# Mutations in a nanobody against a DUF6973 protein

The target is the DUF6973 domain-containing protein from *Profundicola chukchiensis*.

Target sequence: MLFLLFSRPHLIPFIAFATLETMHISDKKFDDHSLDTKSNAYKHALWNILIAYHIQLFYRTPQEALNRTKRITDMHEECFKNKPEAEAMDLANNEIGRDIYLKAYEEFNRKPKKKILLQHLSAEQDSFIYLED

Starting nanobody, numbered sequentially like the target: QVQLQESGGGLVQAGGSLRLSCAASGTTVSSNNVGWYRQAPGKERELVAGIYRGSVEVYADSVKSRFTISRDNAKNTVYLQMNSLKPEDTAVYYCAAGPLTRVEFRYWGQGTQVTVSS

A model of the two together, with the target as the first chain:
């Protein structure tokens, strides 16, 4: 994590803000029971959306912002090792978030408004991957 | 009726390579999460490698950089390329598939034996 950001320290405040915003929005949606599988899946997708949203100003294309977002969130999963099944869940939900951002960007041919991204995220909740209880 | 049929197992010397194949029928590999599990004698079944929605690949730590999962959607087949094999890799290997919204797999093959001699 730290090494990845060493060469791009200007991204750190934006990633930190996206992370805090993700927690705030998710906590409001799922009360304070943030450890359940649905809340975790939502957080991972939203986190990728908000990182890409906030760092987009440094990149010309959504693909560039999303490639950077992917490197950041993949490194997070490596730093906090899980069993392969949990890793698969988290990585797949990260990808769902990035796909939501890309589709919205391409639909409007511009950086999407945050409200639109949140609407699409809510519509995609049945598509998340999670472990059966 | 969904069926998964493994092939390519056998006996190989340590340091060698094998490629396992899993032919699917009754469903498409592109519409499923797919993976390989293994079970050694006296041990619990463990996930070796998987391809999940979004082409996300995961691997057990014990096989990272040595094993590669892949799929060929046109042939409806999943592969496991196993390189630098060790005696500890000796197990029955199972192909598995399941719904894109679940990590757990629903369909299982009969298994293929892989034996790595020292």
């Amino acid at each position: 994590m730290l090494f990845l950001l060493f060469s791009r320290p200007h991204l750190i405040p934006f990633i930190a803000f996206a992370t805090l915003e993700t927690m705030h929005i998710s906590d409001k949606k799922f009360d304070d029971h943030s450890l359940d599988t649905k809340s975790n899946a939502y957080k991972h997708a939203l986190w990728n959306i908000l990182i890409a949203y906030h760092i987009q100003l440094f990149y010309r294309t959504p693909q560039e912002a999303l490639n950077r977002t992917k490197r950041i969130t993949d490194m997070h999963e490596e730093c906090f090792k899980n069993k392969p099944e949990a890793e698969a869940m988290d990585l797949a939900n990260n990808e769902i978030g990035r796909d939501i951002y890309l589709k919205a960007y391409e639909e409007f041919n511009r950086k999407p408004k945050k409200k639109i991204l949140l609407q699409h995220l809510s519509a995609e909740q049945d598509s998340f991957i999670y472990l059966e209880d | 009726q969904v069926q998964l049929q493994e092939s390519g197992g056998g006996l190989v010397q340590a340091g060698g390579s094998l490629r396992l194949s899993c032919a699917a029928s009754g469903t498409t590999v592109s519409s499923n999460n797919v993976g390989w599990y293994r079970q050694a004698p006296g041990k619990e079944r463990e996930l070796v490698a998987g391809i999940y929605r979004g082409s996300v690949e995961v691997y057990a730590d014990s096989v990272k950089s040595r094993f590669t999962i892949s799929r060929d959607n046109a042939k409806n087949t999943v592969y496991l390329q196993m390189n630098s094999l060790k005696p500890e890799d000796t197990a029955v290997y199972y192909c598995a598939a399941g719904p894109l919204t679940r990590v757990e797999f629903r369909y299982w093959g009969q298994g293929t034996q892989v034996t790595v001699s020292s």

Nothing here is measured in a lab; the structures and the effect of each mutation are computational predictions.

## 1. Y59V

The CDR2 mutation Y59V leaves predicted affinity about the same, so the starting nanobody remains the working design. Tyr59 only grazes target Pro84, and valine makes no lasting contact, suggesting that the ring contributes little.

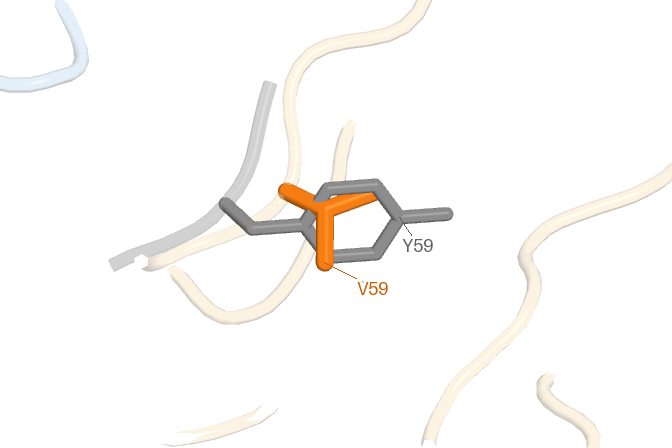
Y59V, with the old side chain in gray and the new one in orange; target residues, blue in close-ups, are too distant to appear. Throughout, dashed lines are the polar contacts of just the one model drawn; only those that persist from model to model count as bonds in the text.

## 2. R53Y and L100E

With R53Y in CDR2 and L100E in CDR3, the design ranks far worse. Arg53 originally lies against target Ile96 and Ser127, hydrogen bonding to the latter's backbone, while Leu100 brushes target Ile129. The variant cannot be placed reliably, so its contacts offer no explanation.

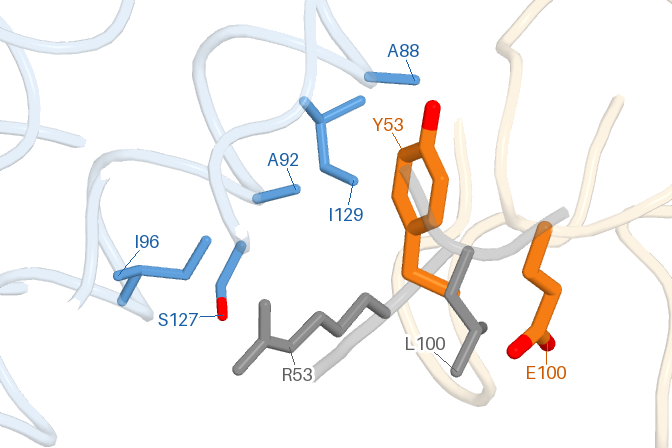
R53Y and L100E with target Ile96, Ser127 and Ile129.

## 3. R53L

R53L alone makes no appreciable difference to the ranking and is not kept. Leucine gives up target Ser127 but rests against Ala92, Ile96 and Ile129. This nonpolar packing may offset the lost hydrogen bond.

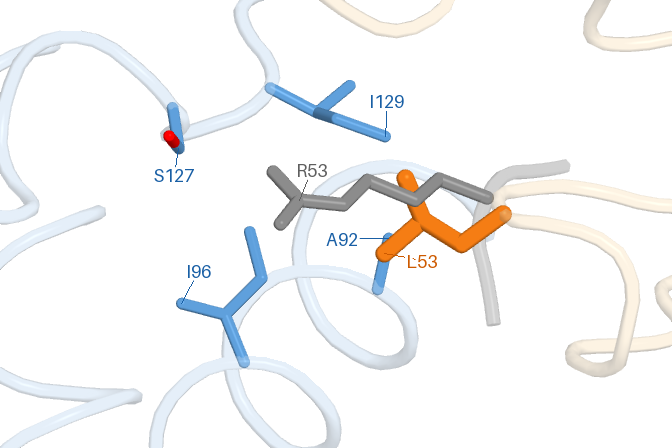
R53L with target Ala92, Ile96, Ser127 and Ile129.

## 4. V56L and V58A

Predicted affinity decreases with the CDR2 pair V56L and V58A. Both valines cover a helical part of the target, Val56 at Leu91 and Ala92, and Val58 at Glu87 and Ala88. Enlarging one and shrinking the other may spoil the fit, although the variant's binding geometry is uncertain.

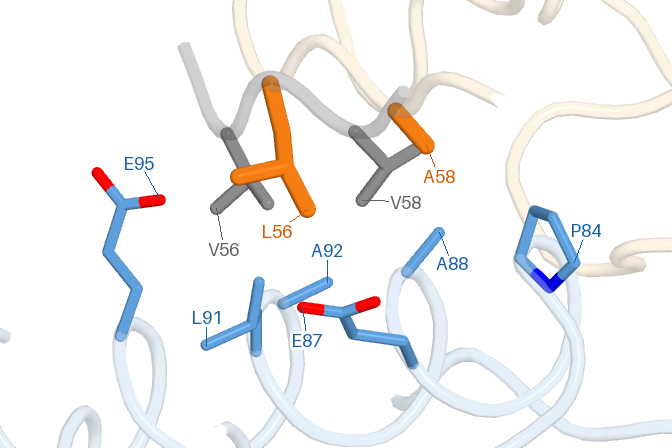
V56L and V58A with target Glu87, Ala88, Leu91 and Ala92.

## 5. V56R and L100G

Combining V56R with L100G brings a large predicted loss, and no dependable complex emerges. A long, charged arginine may fit poorly where valine meets target Leu91 and Ala92, while glycine could loosen CDR3. This step cannot separate the two effects.

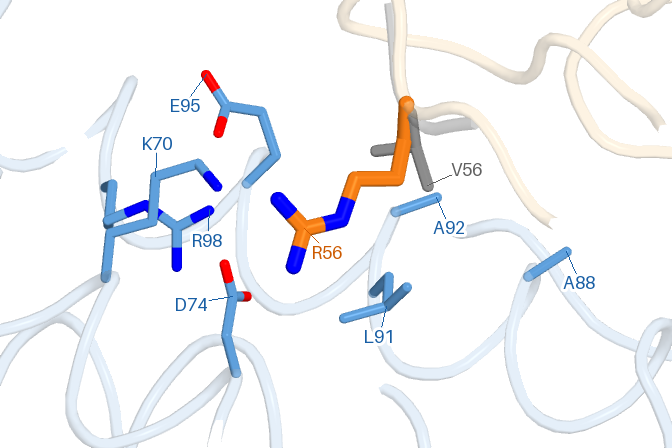
V56R, overlaid on the earlier design's pose, with target Leu91, Ala92 and Glu95.

## 6. N33V and V103N

N33V in CDR1 and V103N in CDR3 are together predicted to destabilize the complex severely. Asn33 hardly reaches target Ile129, whereas Val103 nestles among target Glu85, Met89, Ile129, Tyr130 and Leu131. A polar amide in that largely hydrophobic site is the likelier cause, but it is not tested alone and the variant's placement is unresolved.

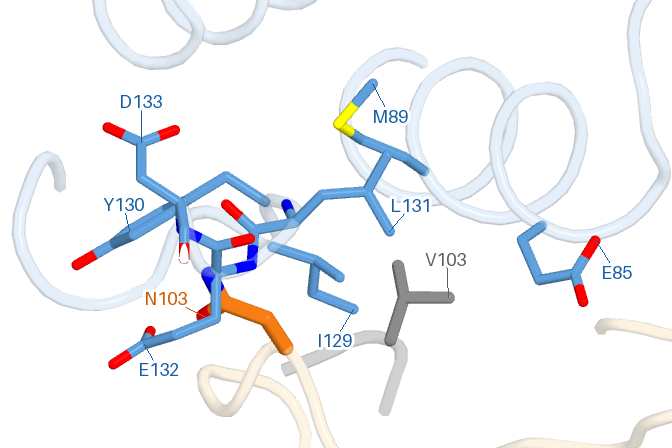
V103N, overlaid on the earlier design's pose, with target Glu85, Met89, Ile129, Tyr130 and Leu131.

## 7. G54R and L100R

G54R in CDR2 and L100R in CDR3 produce a large predicted gain, and both enter the working design. Gly54 scarcely meets the target, but Arg54 forms salt bridges with its helical residues Glu95 and Asp99. It also lies against Glu95 and hydrogen bonds to it through the nanobody backbone. Neighboring Arg53 trades its hydrogen bond to target Ser127 for packing against Ala92 and its own salt bridges to the same two acids.

Arg100, like the leucine before it, only skims target Ile129. The contacts therefore point to charge pairing in CDR2, although neither mutation is tested alone.

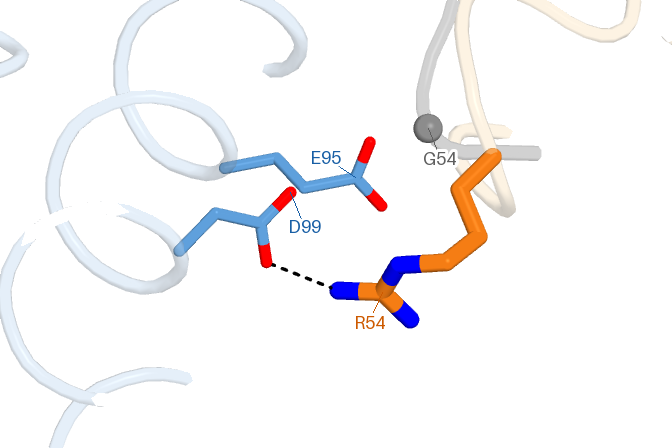
G54R with target Glu95 and Asp99.

## 8. V56R

On its own, V56R ranks far worse than the new working design. Val56 sits against target Leu91 and Glu95 at this stage, and the arginine variant has no trustworthy binding mode. A nearby acid is apparently not enough to make arginine useful where a compact side chain fits.

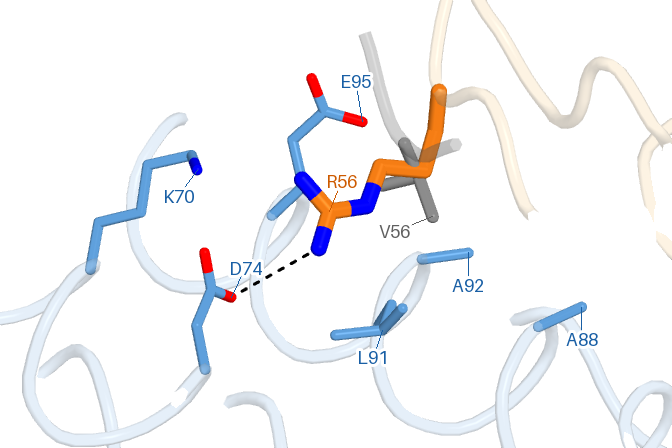
V56R with target Leu91, Ala92 and Glu95.

## 9. Y52F and R53E

Predicted affinity decreases sharply with Y52F and R53E, both in CDR2. Phe52 preserves tyrosine's contact with target Ala88. Glu53, however, abandons Ala92, Ile96 and the salt bridges to Glu95 and Asp99, touching target Ile129 instead. Nanobody Arg54 and Ser55 also lose polar bonds to Glu95. Repulsion from the acidic patch is the probable cause, though the missing tyrosine hydroxyl could contribute.

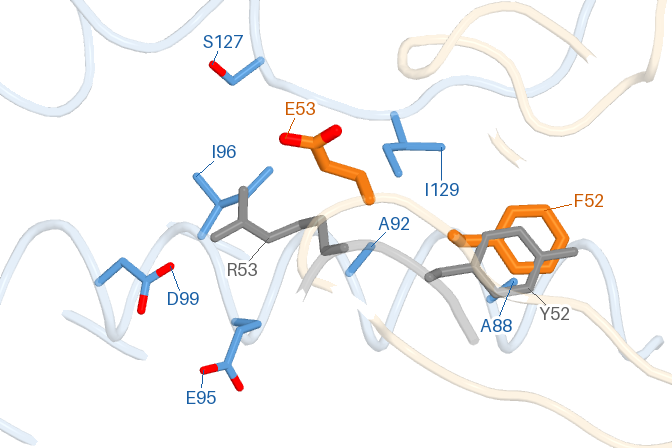
Y52F and R53E with target Ala88, Glu95, Asp99 and Ile129.

## 10. R54L and E57T

The CDR2 mutations R54L and E57T give a large predicted loss. Leu54 cannot form salt bridges and retains only a glancing contact with target Glu95. Nanobody Arg53 also loses its bridges and returns to the backbone of target Ser127. Position 57 stays at the fringe of target Leu91, so the contacts suggest that Arg54 matters most, perhaps partly by positioning its neighbor.

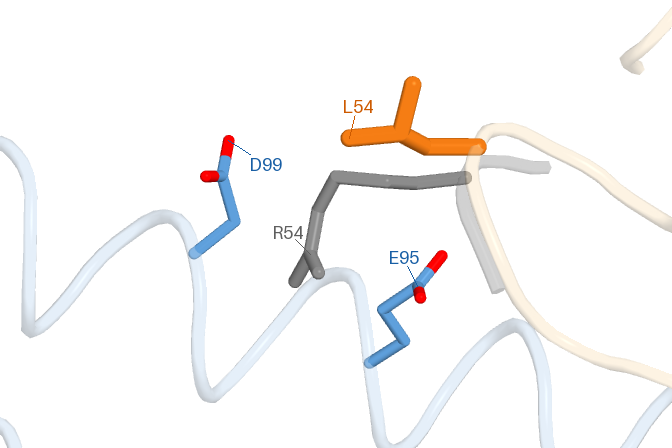
R54L with target Glu95 and Asp99.

## 11. S31D and P99E

With S31D in CDR1 and P99E in CDR3, predicted affinity increases, and both are carried forward. Neither position touches the target consistently before or after, so contacts do not explain the gain. An effect on loop shape or overall charge is possible.

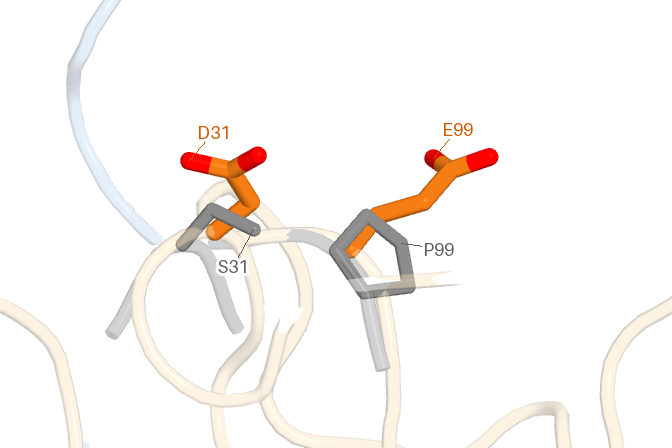
S31D and P99E, with no target residue near enough to be drawn.

## 12. D31I and R54L

The design carrying D31I and R54L ranks worse. Position 31 still has no stable partner, while Leu54 again forfeits the salt bridges to target Glu95 and Asp99. A new hydrogen bond from nanobody Arg100 to target Ser127 apparently does not compensate. Removing Asp31 may also carry a cost.

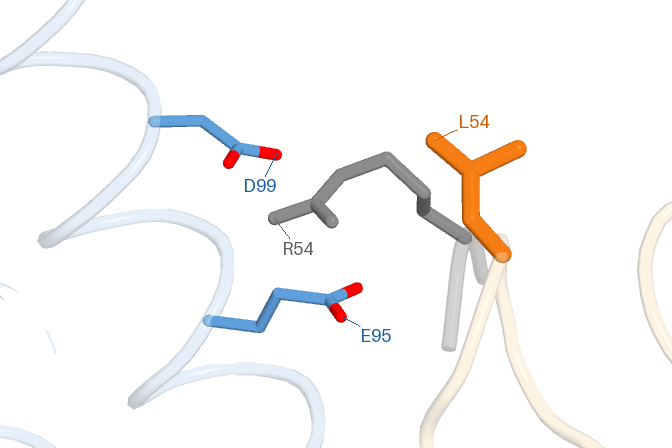
R54L with target Glu95 and Asp99.

## 13. E104M

E104M in CDR3 is predicted to stabilize the complex and joins the working design. Glu104 hydrogen bonds to the backbone of target Glu132 but also brings two negative charges together. Methionine keeps the packing against target Leu131 and Glu132, reaches Glu85, and forms a main-chain hydrogen bond with Leu131. Nearby, nanobody Arg102 settles against target Tyr130 and Glu132. Relief of repulsion and broader packing plausibly account for the gain.

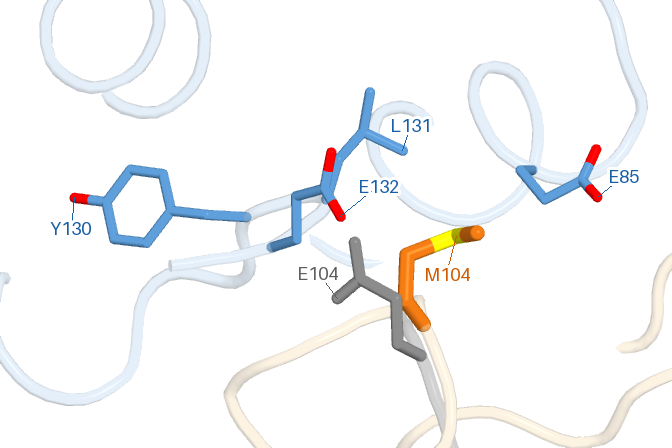
E104M with target Glu85, Tyr130, Leu131 and Glu132.

## 14. Y52K and R100Y

A large predicted loss follows Y52K and R100Y. In the working design, Tyr52 covers target Ala88 and Arg100 is marginal to Ile129. Lysine may be a poor substitute for a ring on that nonpolar spot, but with two mutations and no reliable docked arrangement, the cause remains open.

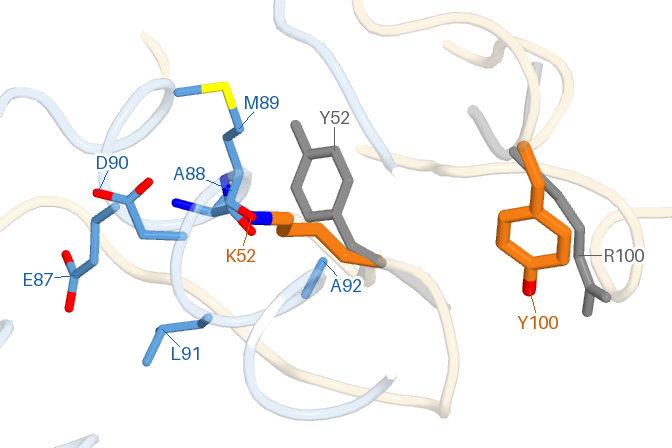
Y52K and R100Y, overlaid on the earlier design's pose, with target Ala88, Met89 and Ala92.

## 15. S55E and R102K

Predicted affinity decreases when S55E in CDR2 accompanies R102K in CDR3. Ser55 hydrogen bonds to target Glu95, whereas glutamate puts a like charge beside it. Lys102 remains positive but loses arginine's salt bridge to target Asp133 and most of its contact with Tyr130 and Glu132. Either change could explain the decrease.

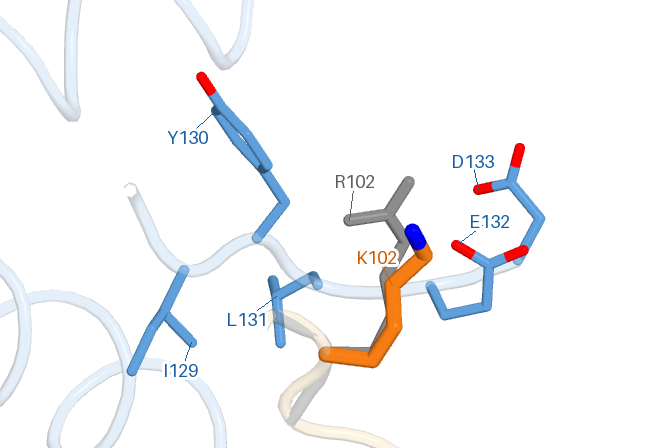
R102K with target Tyr130, Glu132 and Asp133.

## 16. Y52T and R54D

Y52T with R54D ranks far worse, and the variant's position on the target is uncertain. Threonine removes the ring that meets target Ala88, and aspartate reverses the charge facing Glu95 and Asp99. Lost packing and repulsion may both contribute.

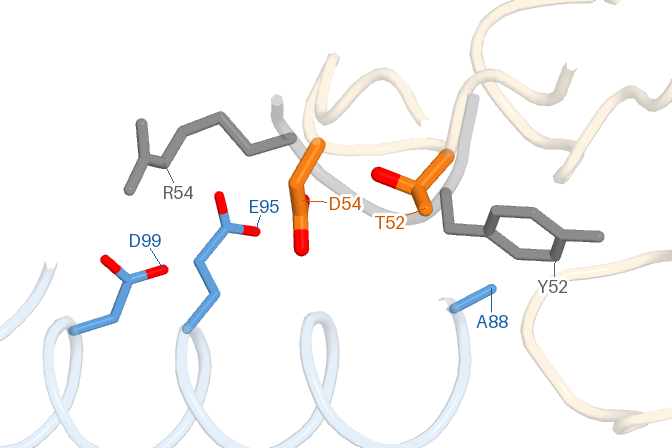
Y52T and R54D, overlaid on the earlier design's pose, with target Ala88, Glu95 and Asp99.

## 17. R53I and R54L

Together, R53I and R54L are predicted to destabilize the complex. Ile53 still meets target Ile96, and Leu54 lies along Glu95, Ile96 and Asp99. However, the arginines' salt bridges disappear, as do the hydrogen bonds from nanobody Ser55 to Glu95. Nonpolar contact seems an incomplete replacement for charge pairing here.

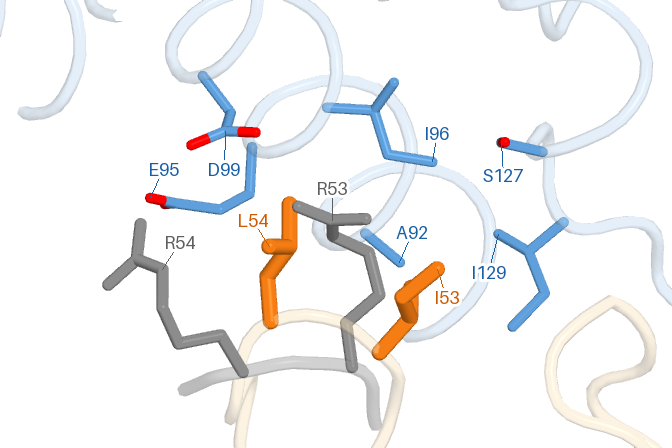
R53I and R54L with target Glu95, Ile96 and Asp99.

## 18. R102A

R102A alone causes a steep decrease in predicted affinity. Alanine touches target Asp133 but cannot form a salt bridge, and it no longer reaches Tyr130 or Glu132. Nanobody Met104 also loses its packing against target Leu131 and Glu132, suggesting that Arg102 helps seat this stretch of CDR3.

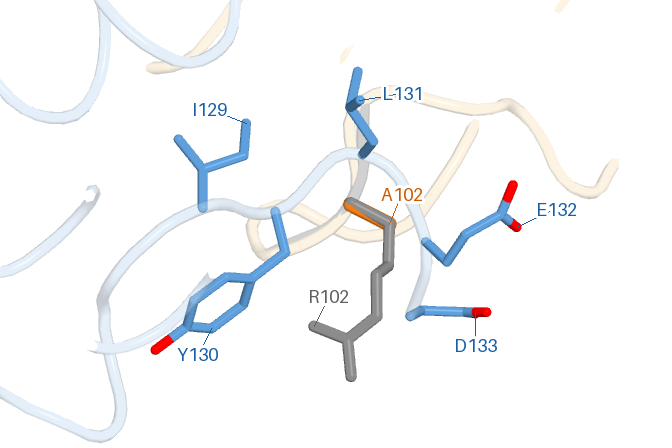
R102A with target Tyr130, Leu131, Glu132 and Asp133.

## Final design and target preferences

The best design is the one from step 13. It carries S31D, G54R, P99E, L100R and E104M, ranks far better than the starting nanobody, and has a confidently predicted interface.

Final sequence: QVQLQESGGGLVQAGGSLRLSCAASGTTVSDNNVGWYRQAPGKERELVAGIYRRSVEVYADSVKSRFTISRDNAKNTVYLQMNSLKPEDTAVYYCAAGERTRVMFRYWGQGTQVTVSS

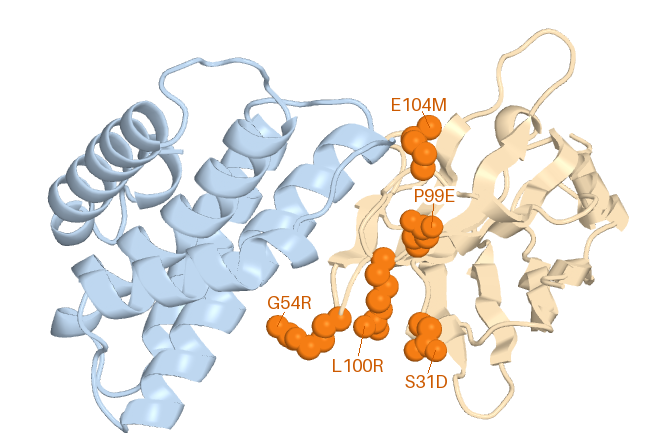
The final complex, with the target in pale blue, the nanobody in pale orange and the mutated side chains as orange spheres.

Along the target's helical surface, the predictions favor arginines at nanobody positions 53 and 54 facing Glu95 and Asp99, with a small, neutral hydrogen bonder such as Ser55 beside them. They also support keeping an aromatic ring at 52 over target Ala88 and compact valines at 56 and 58, although the evidence for 52 and 58 comes only from paired mutations. Framework Tyr37, Leu47 and Asp61 contact target Glu85, Pro84 and Lys81, respectively, but remain untested.

At the target loop from Ile129 to Asp133, which CDR3 holds through main-chain hydrogen bonds, the favored nanobody side chains are arginine at 102, a hydrophobic residue such as valine at 103, and uncharged methionine at 104. The pair Asp31 and Glu99 is favored for reasons the contacts do not reveal.

The predictions argue against acidic side chains next to target Glu95, Asp99 or Glu132. In the nanobody, they also disfavor arginine at 56, a shortened side chain at 102, loss of Arg54 and, less certainly, a polar residue at 103.